Engineer: The surface this minibinder covers is mostly helix and loop, with a little strand, on a phosphohistidine phosphatase from Corallincola.

The target is: MLIRHGKSSWTLDAIGDLLRPLNSRGYSNLDVMVGRNILRDNTPDHICCSHAVRAYSTALGLCHGLSITIDKLSICPWIYTAAADEFLSRMQSYWGDNELIWLIGHYPTLESLVTQLVPNCSVKMPTLCCVLLEYDETSSVWHLLDADCPKSNFVLSQVSE

The starting binder is: RSISEVLEALKEIEKNFPDPKLKKIIEVLEERKAKGEGLDEELLKEIYKIISEIENYYLKHILYLVIGLASGGYNYKYKLFN

Predicted structure:
């Protein structure tokens, strides 16, 4: 599960990017998303977020709203800095006993990652957009299983097949 | 990181999580900024003690990250992958 962090404040000129907090709209969108089936039906074995305050705050809000223990949450600074083509190799160490991982990250890297893994799918990822991906070991191919966002807009450009 | 950057982040957080302990942290940092002083070890110990007394679980954890990033050296509650 790829999750873009909630909406943050753009009006704070003196704050370093890592310190930028969620704003009130970011928190209200968290309340919306914790009620959505994409999150409620896909309980994570582990959660990874970047060390940006907005990503960590998003992860904590999801854990609180979905009754997920914080023991499943790791702060992974590489999510903030890594290019999209590094994500699979970086995630390798988390897959051992874990079958479903949530990753809370940033624009544009998460959109680039989805396009890289599922090239025939074009996705827009507004804040708090969730995209569920599955690796098919038999075909060695990634599939997009589901997506949702706070505004209930369709975030996928999918060719119906 | 400057005290001004930390104060702006904390004041924005306070809008969504009003808390008397967070207000205290802001006041302590405002006093240090007014003196032209930075984040020293004694100030950080005082701030971490105040954070430890916060009852709101996720506010406490958000503030640990904010102060940890601002200090550049305290690795509280990180679950980092190597």

Analyst: Every structure and binding effect here is a computational prediction, not a laboratory measurement. The binder's first helix lies across target Ile15, Pro21 and Tyr27. Its fourth covers target Leu19, Val53, Tyr56 and Leu60, and its fifth reaches target Ile75. Each mutant carries replacements in the binder and is compared with the running best, initially this design.

Engineer: Do asparagine 16 to tyrosine, glycine 38 to aspartate and leucine 65 to phenylalanine together enhance predicted affinity?

Analyst: No, it is diminished. Tyr16 trades target Ser24 for a hydrogen bond to target Asp31, while Asp38 stays off the interface. Phe65 adds target His51 and Ile75, but binder His61 loses target Tyr56, so the larger ring may displace its neighbor.

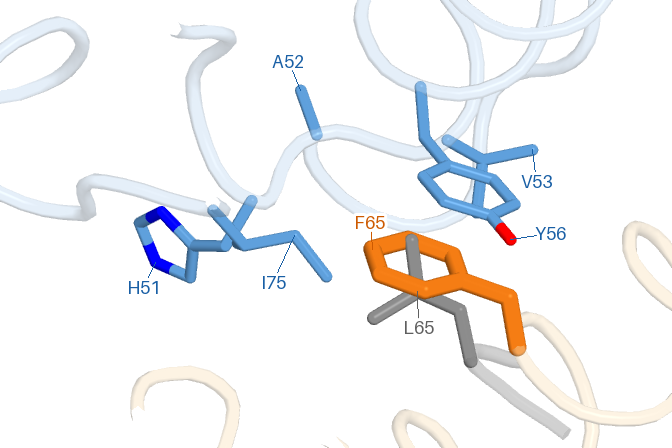
Leucine 65 to phenylalanine, with the old side chain gray, the new one orange, and target residues including His51, Val53 and Tyr56 blue. Each close-up shows one of several predicted models, with close polar atoms joined by dashes; only those that persist from model to model count as bonds in the text.

Engineer: Is the mutant with glutamate 5 to methionine, glutamate 8 to leucine and tyrosine 78 to phenylalanine predicted to bind better?

Analyst: No, worse. Leu8 adds target Ala14 and Phe78 adds target Pro77, but Met5 only grazes target Ala14 and Ile15, where glutamate rests firmly. Extra hydrophobic surface apparently isn't enough here.

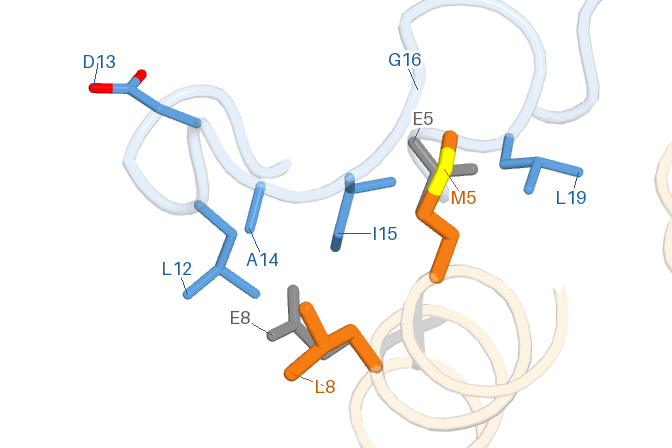
Glutamate 5 to methionine and glutamate 8 to leucine, beside target Ala14 and Ile15.

Engineer: Would you expect alanine 9 to tryptophan with isoleucine 62 to leucine to loosen the binder's hold?

Analyst: Yes, greatly, and no reliable bound arrangement is predicted. In the running best, Ala9 brushes target Ile15, Leu19 and Pro21, and Ile62 meets target Leu60. Tryptophan may not fit there, though either replacement could be responsible.

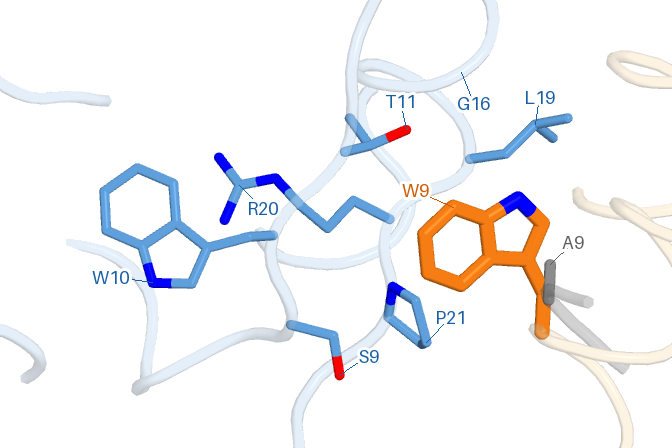
Alanine 9 to tryptophan, near target Leu19 and Pro21.

Engineer: I'm tempted to drop phenylalanine 17 to isoleucine with leucine 65 to lysine. Would I miss a better binder?

Analyst: No, predicted binding declines sharply. Ile17 still meets target Tyr27, but Lys65 loses target Val53, keeping only Tyr56. A charge probably suits that hydrophobic patch poorly.

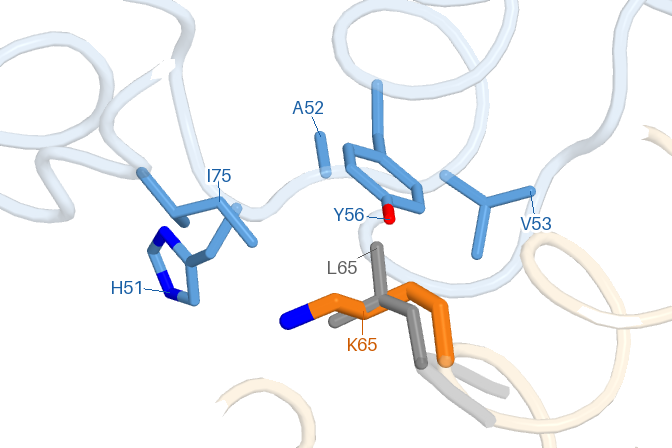
Leucine 65 to lysine, with target Val53 and Tyr56.

Engineer: Do glutamate 8 to lysine, asparagine 16 to aspartate and phenylalanine 81 to tryptophan weaken or strengthen binding?

Analyst: They weaken it in the prediction. Asp16 gains a hydrogen bond to target Ser24, but Lys8 leaves target Ile15, and Trp81 shifts from target Tyr94 to Ile75. The lost packing may outweigh the new bond.

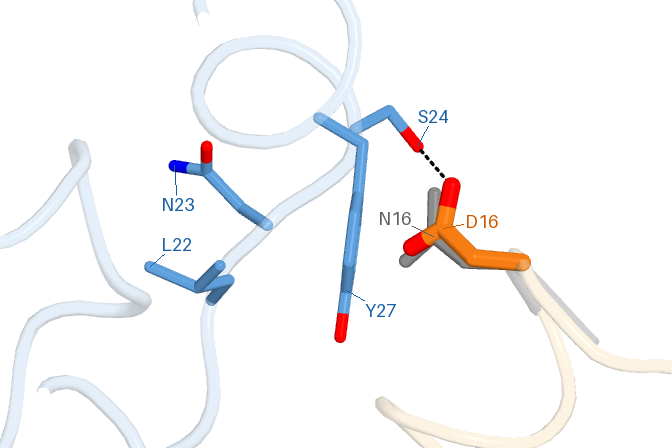
Asparagine 16 to aspartate, beside target Ser24 and Tyr27.

Engineer: Does the mutant with glutamate 8 to asparagine, histidine 61 to isoleucine and phenylalanine 81 to methionine show enhanced predicted affinity?

Analyst: No, it is greatly diminished. The original residues rest on target Ile15, Tyr56 and Tyr94, respectively. The mutant cannot be placed with confidence, so contacts don't explain the loss.

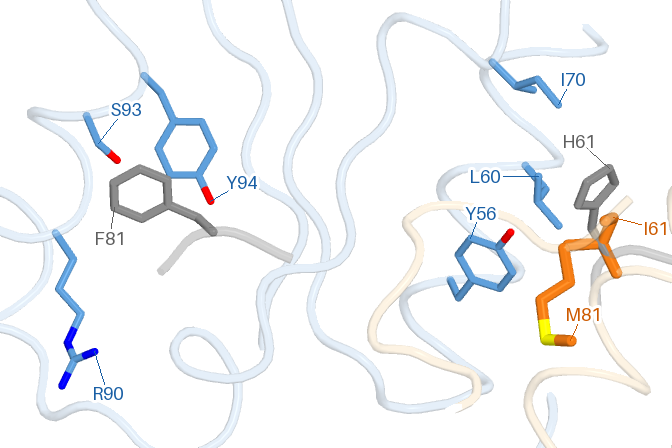
Histidine 61 to isoleucine and phenylalanine 81 to methionine, with target Tyr56 and Tyr94.

Engineer: Are alanine 9 to glutamine, glutamate 12 to aspartate and lysine 79 to glutamine predicted to make a better binder?

Analyst: No, a far worse one, with no dependable placement. Beforehand, Glu12 lies against target Ser9, Leu12 and Pro21, while Lys79 skims target Ser74 and Ile75. Binder Ala9 is enlarged again, which hints at limited room beside target Leu19.

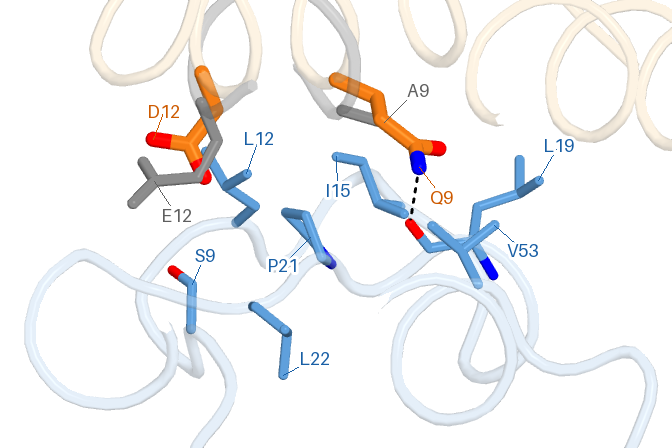
Glutamate 12 to aspartate and alanine 9 to glutamine, near target Ser9, Leu19 and Pro21.

Engineer: Would you expect glutamate 12 to aspartate, tyrosine 58 to isoleucine and tyrosine 78 to isoleucine to loosen the hold?

Analyst: No, the predicted hold is about unchanged. Asp12 keeps target Pro21 and hydrogen-bonds to target Ser9. Ile58 keeps target His64 but loses Leu60, and Ile78 leaves target Ile75. Since Asp12 is tolerated here, Gln9 looks more suspect in the previous mutant.

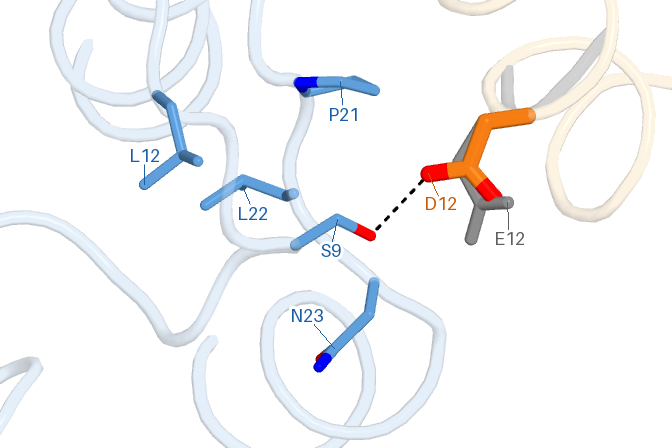
Glutamate 12 to aspartate, with target Ser9 and Pro21.

Engineer: If I drop serine 2 to methionine, valine 28 to isoleucine and tyrosine 58 to arginine, do I miss a better binder?

Analyst: Yes, keep them; this mutant is predicted to bind better and becomes the running best. Met2 newly brushes target Leu19, Ile28 stays off the interface, and Arg58 keeps target His64 while losing Leu60. Binder Glu12 gains a hydrogen bond to target Ser9. These modest shifts don't reveal which replacement helps.

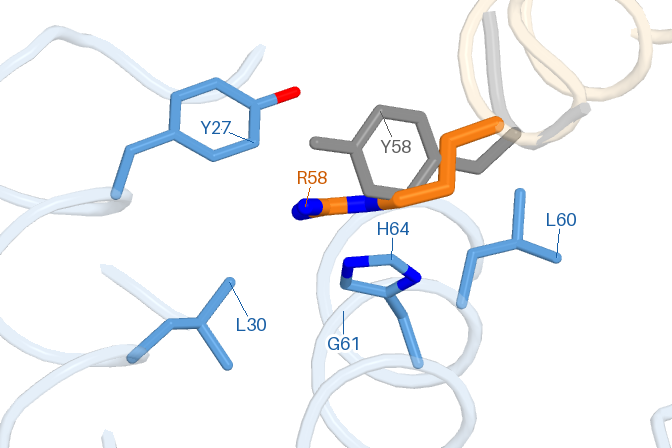
Tyrosine 58 to arginine, near target Leu60 and His64.

Engineer: On that background, does isoleucine 13 to phenylalanine with phenylalanine 17 to methionine weaken or strengthen binding?

Analyst: It weakens predicted binding severely. Phe13 keeps target Pro21 and adds Val53, and Met17 stays on target Tyr27. However, binder Ala9 loses its packing against target Leu19, and binder Glu12 loses its hydrogen bond. The bulkier ring may push the first helix out of place.

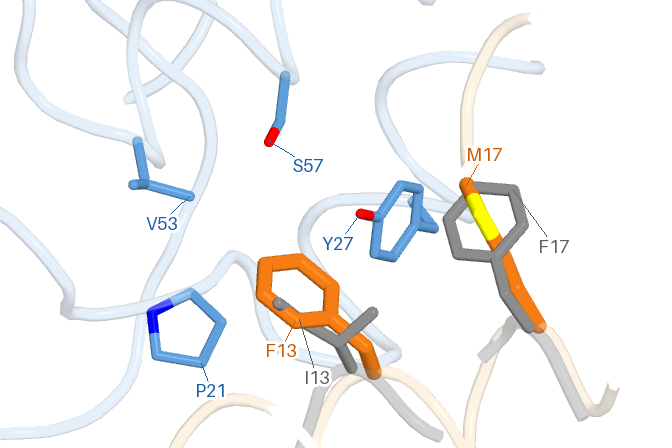
Isoleucine 13 to phenylalanine and phenylalanine 17 to methionine, with target Pro21, Tyr27 and Val53.

Engineer: Does tyrosine 57 to phenylalanine with phenylalanine 81 to asparagine enhance predicted affinity?

Analyst: No, it is comparable. Phe57 still rests on target Ile70, so the hydroxyl seems dispensable, although binder His61 and Ile62 lose some packing. Phe81 only skims target Ile75 through Pro77 in the running best, so Asn81 probably gives up little by letting go.

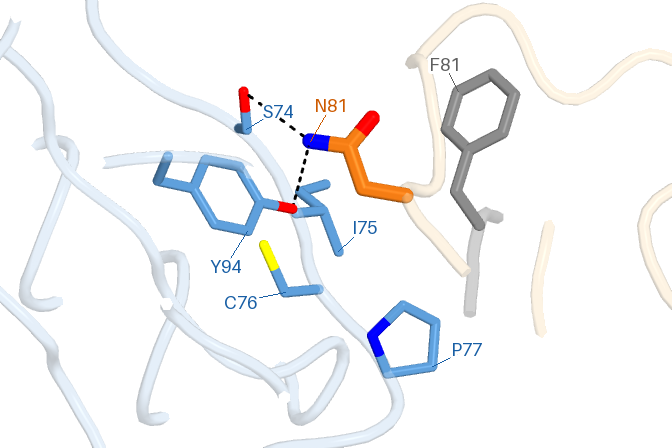
Phenylalanine 81 to asparagine, near target Ile75 and Pro77.

Engineer: Is histidine 61 to lysine with phenylalanine 81 to asparagine predicted to give the better binder?

Analyst: No, a comparable one. Lys61 covers target Tyr56, Leu60 and Ile70 as histidine does, plausibly using the hydrocarbon stretch of its side chain. Asn81 again makes no lasting contact, and binder Glu12 loses its hydrogen bond at little apparent cost.

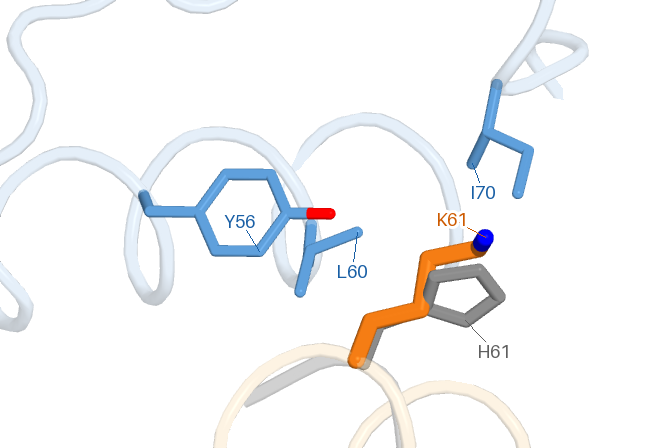
Histidine 61 to lysine, with target Tyr56, Leu60 and Ile70.

Engineer: Would you expect phenylalanine 17 to asparagine, tyrosine 57 to tryptophan and arginine 58 to leucine to loosen the hold?

Analyst: Yes, the modelled hold loosens. Trp57 and Leu58 both gain target Leu60, while binder Ile62 loses it. Asn17 swaps packing against target Tyr27 for a hydrogen bond. The new contacts may simply displace more useful ones.

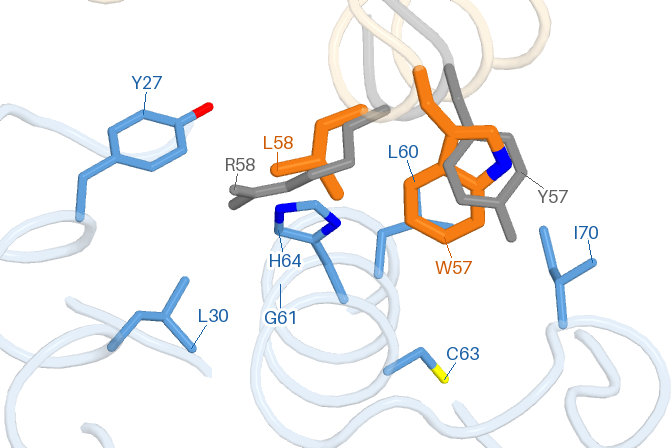
Arginine 58 to leucine and tyrosine 57 to tryptophan, beside target Leu60, His64 and Ile70.

Engineer: I'm tempted to skip glutamate 12 to valine with tyrosine 78 to leucine. Would I miss a better binder?

Analyst: No, it is predicted to bind about the same. Val12 cannot hydrogen-bond to target Ser9 through its side chain but retains target Pro21, suggesting charge is optional here. Position 78 merely moves its light touch from target Ile75 to Pro77.

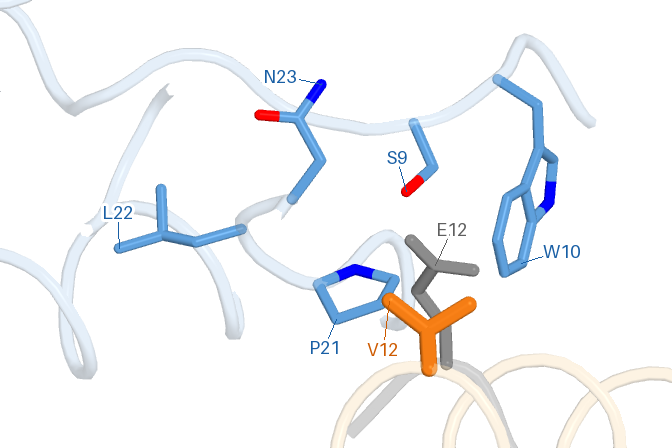
Glutamate 12 to valine, near target Ser9 and Pro21.

Engineer: Do valine 6 to isoleucine, isoleucine 62 to phenylalanine and phenylalanine 81 to methionine weaken or strengthen binding?

Analyst: They greatly weaken predicted binding, leaving the binder's position uncertain. In the running best, Val6 and Phe81 only graze the target, whereas Ile62 sits against target Ser57 and Leu60. Crowding by a ring there is plausible but unproven.

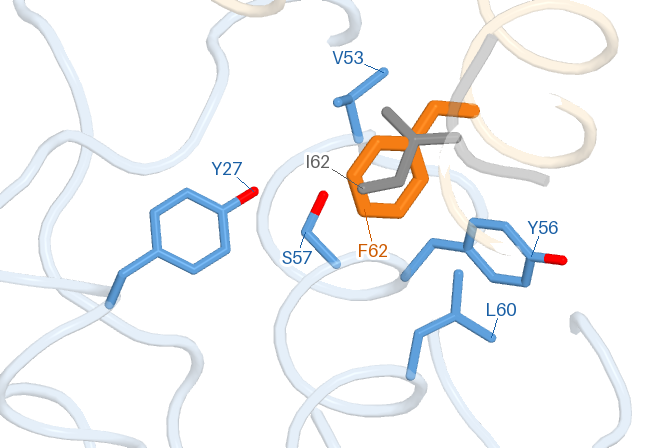
Isoleucine 62 to phenylalanine, with target Ser57 and Leu60.

Engineer: Does isoleucine 62 to glutamate with leucine 65 to tyrosine enhance predicted affinity?

Analyst: No, it falls steeply. Glu62 hydrogen-bonds to target Tyr27 and Ser57, Tyr65 bonds to the backbone of target His51, and binder Arg58 forms a salt bridge with target Asp31. Yet binder Ala9, Tyr57 and His61 all lose packing. Burying polar groups means stripping away their water, a cost these bonds may not repay.

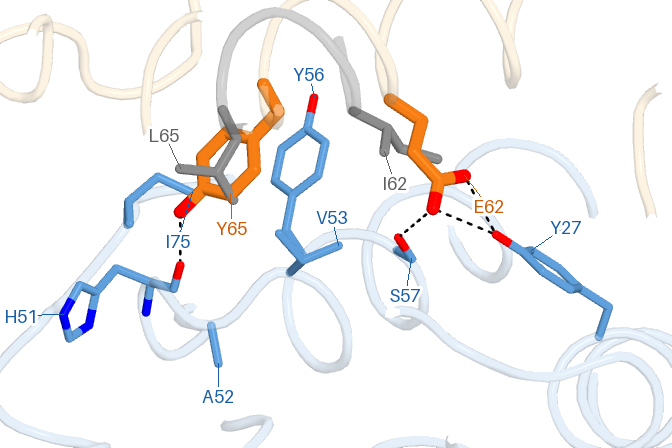
Leucine 65 to tyrosine and isoleucine 62 to glutamate, with target Tyr27, His51 and Ser57.

Engineer: Is arginine 1 to serine with asparagine 16 to glutamine predicted to give the better binder?

Analyst: Yes, predicted better, and it becomes the running best. Position 1 has no stable target contact either way, and Gln16 keeps target Ser24 and Tyr27. Binder Glu5 gains a hydrogen bond to the backbone of target Gly16, while binder Glu12 loses its bond to target Ser9. The longer amide may let the helix settle differently, but neither replacement is tested alone.

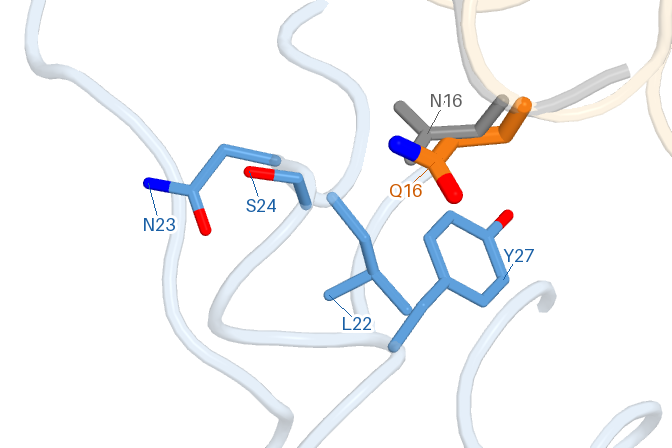
Asparagine 16 to glutamine, beside target Ser24 and Tyr27.

Engineer: Which design is best overall?

Analyst: That one, predicted to bind far better than the start. It carries arginine 1 to serine, serine 2 to methionine, asparagine 16 to glutamine, valine 28 to isoleucine and tyrosine 58 to arginine.

Its sequence is: SMISEVLEALKEIEKQFPDPKLKKIIEILEERKAKGEGLDEELLKEIYKIISEIENYRLKHILYLVIGLASGGYNYKYKLFN

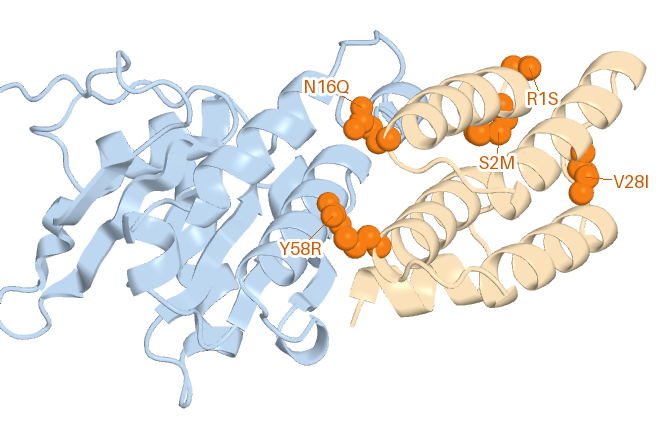
The whole final complex, with the target pale blue, the binder pale orange and side chains that differ from the start as orange spheres.

Engineer: So what does this target want from a binder?

Analyst: The predictions favor medium-sized aliphatic side chains on the fourth helix: Ile62 against target Ser57 and Leu60, and Leu65 against target Val53 and Tyr56. Binder Val66, Leu69 and Leu80 extend that hydrophobic face, though they are never varied. Nearby, an aromatic at binder position 57 and histidine or lysine at 61 cover target Ile70, and Arg58 meets target His64.

Along the first helix and its following loop, they favor Glu5 by target Gly16, a small Ala9, Ile13 on target Pro21, and Gln16 and Phe17 on target Tyr27. Binder positions 12, 78 and 81 appear more forgiving.

They disfavor enlarging binder positions 9 and 13, replacing Phe17, and putting rings or charges at 62 or 65. Because replacements come in groups, these preferences are inferences. Across the mutants, preserving existing packing tends to fare better than adding contacts at its expense.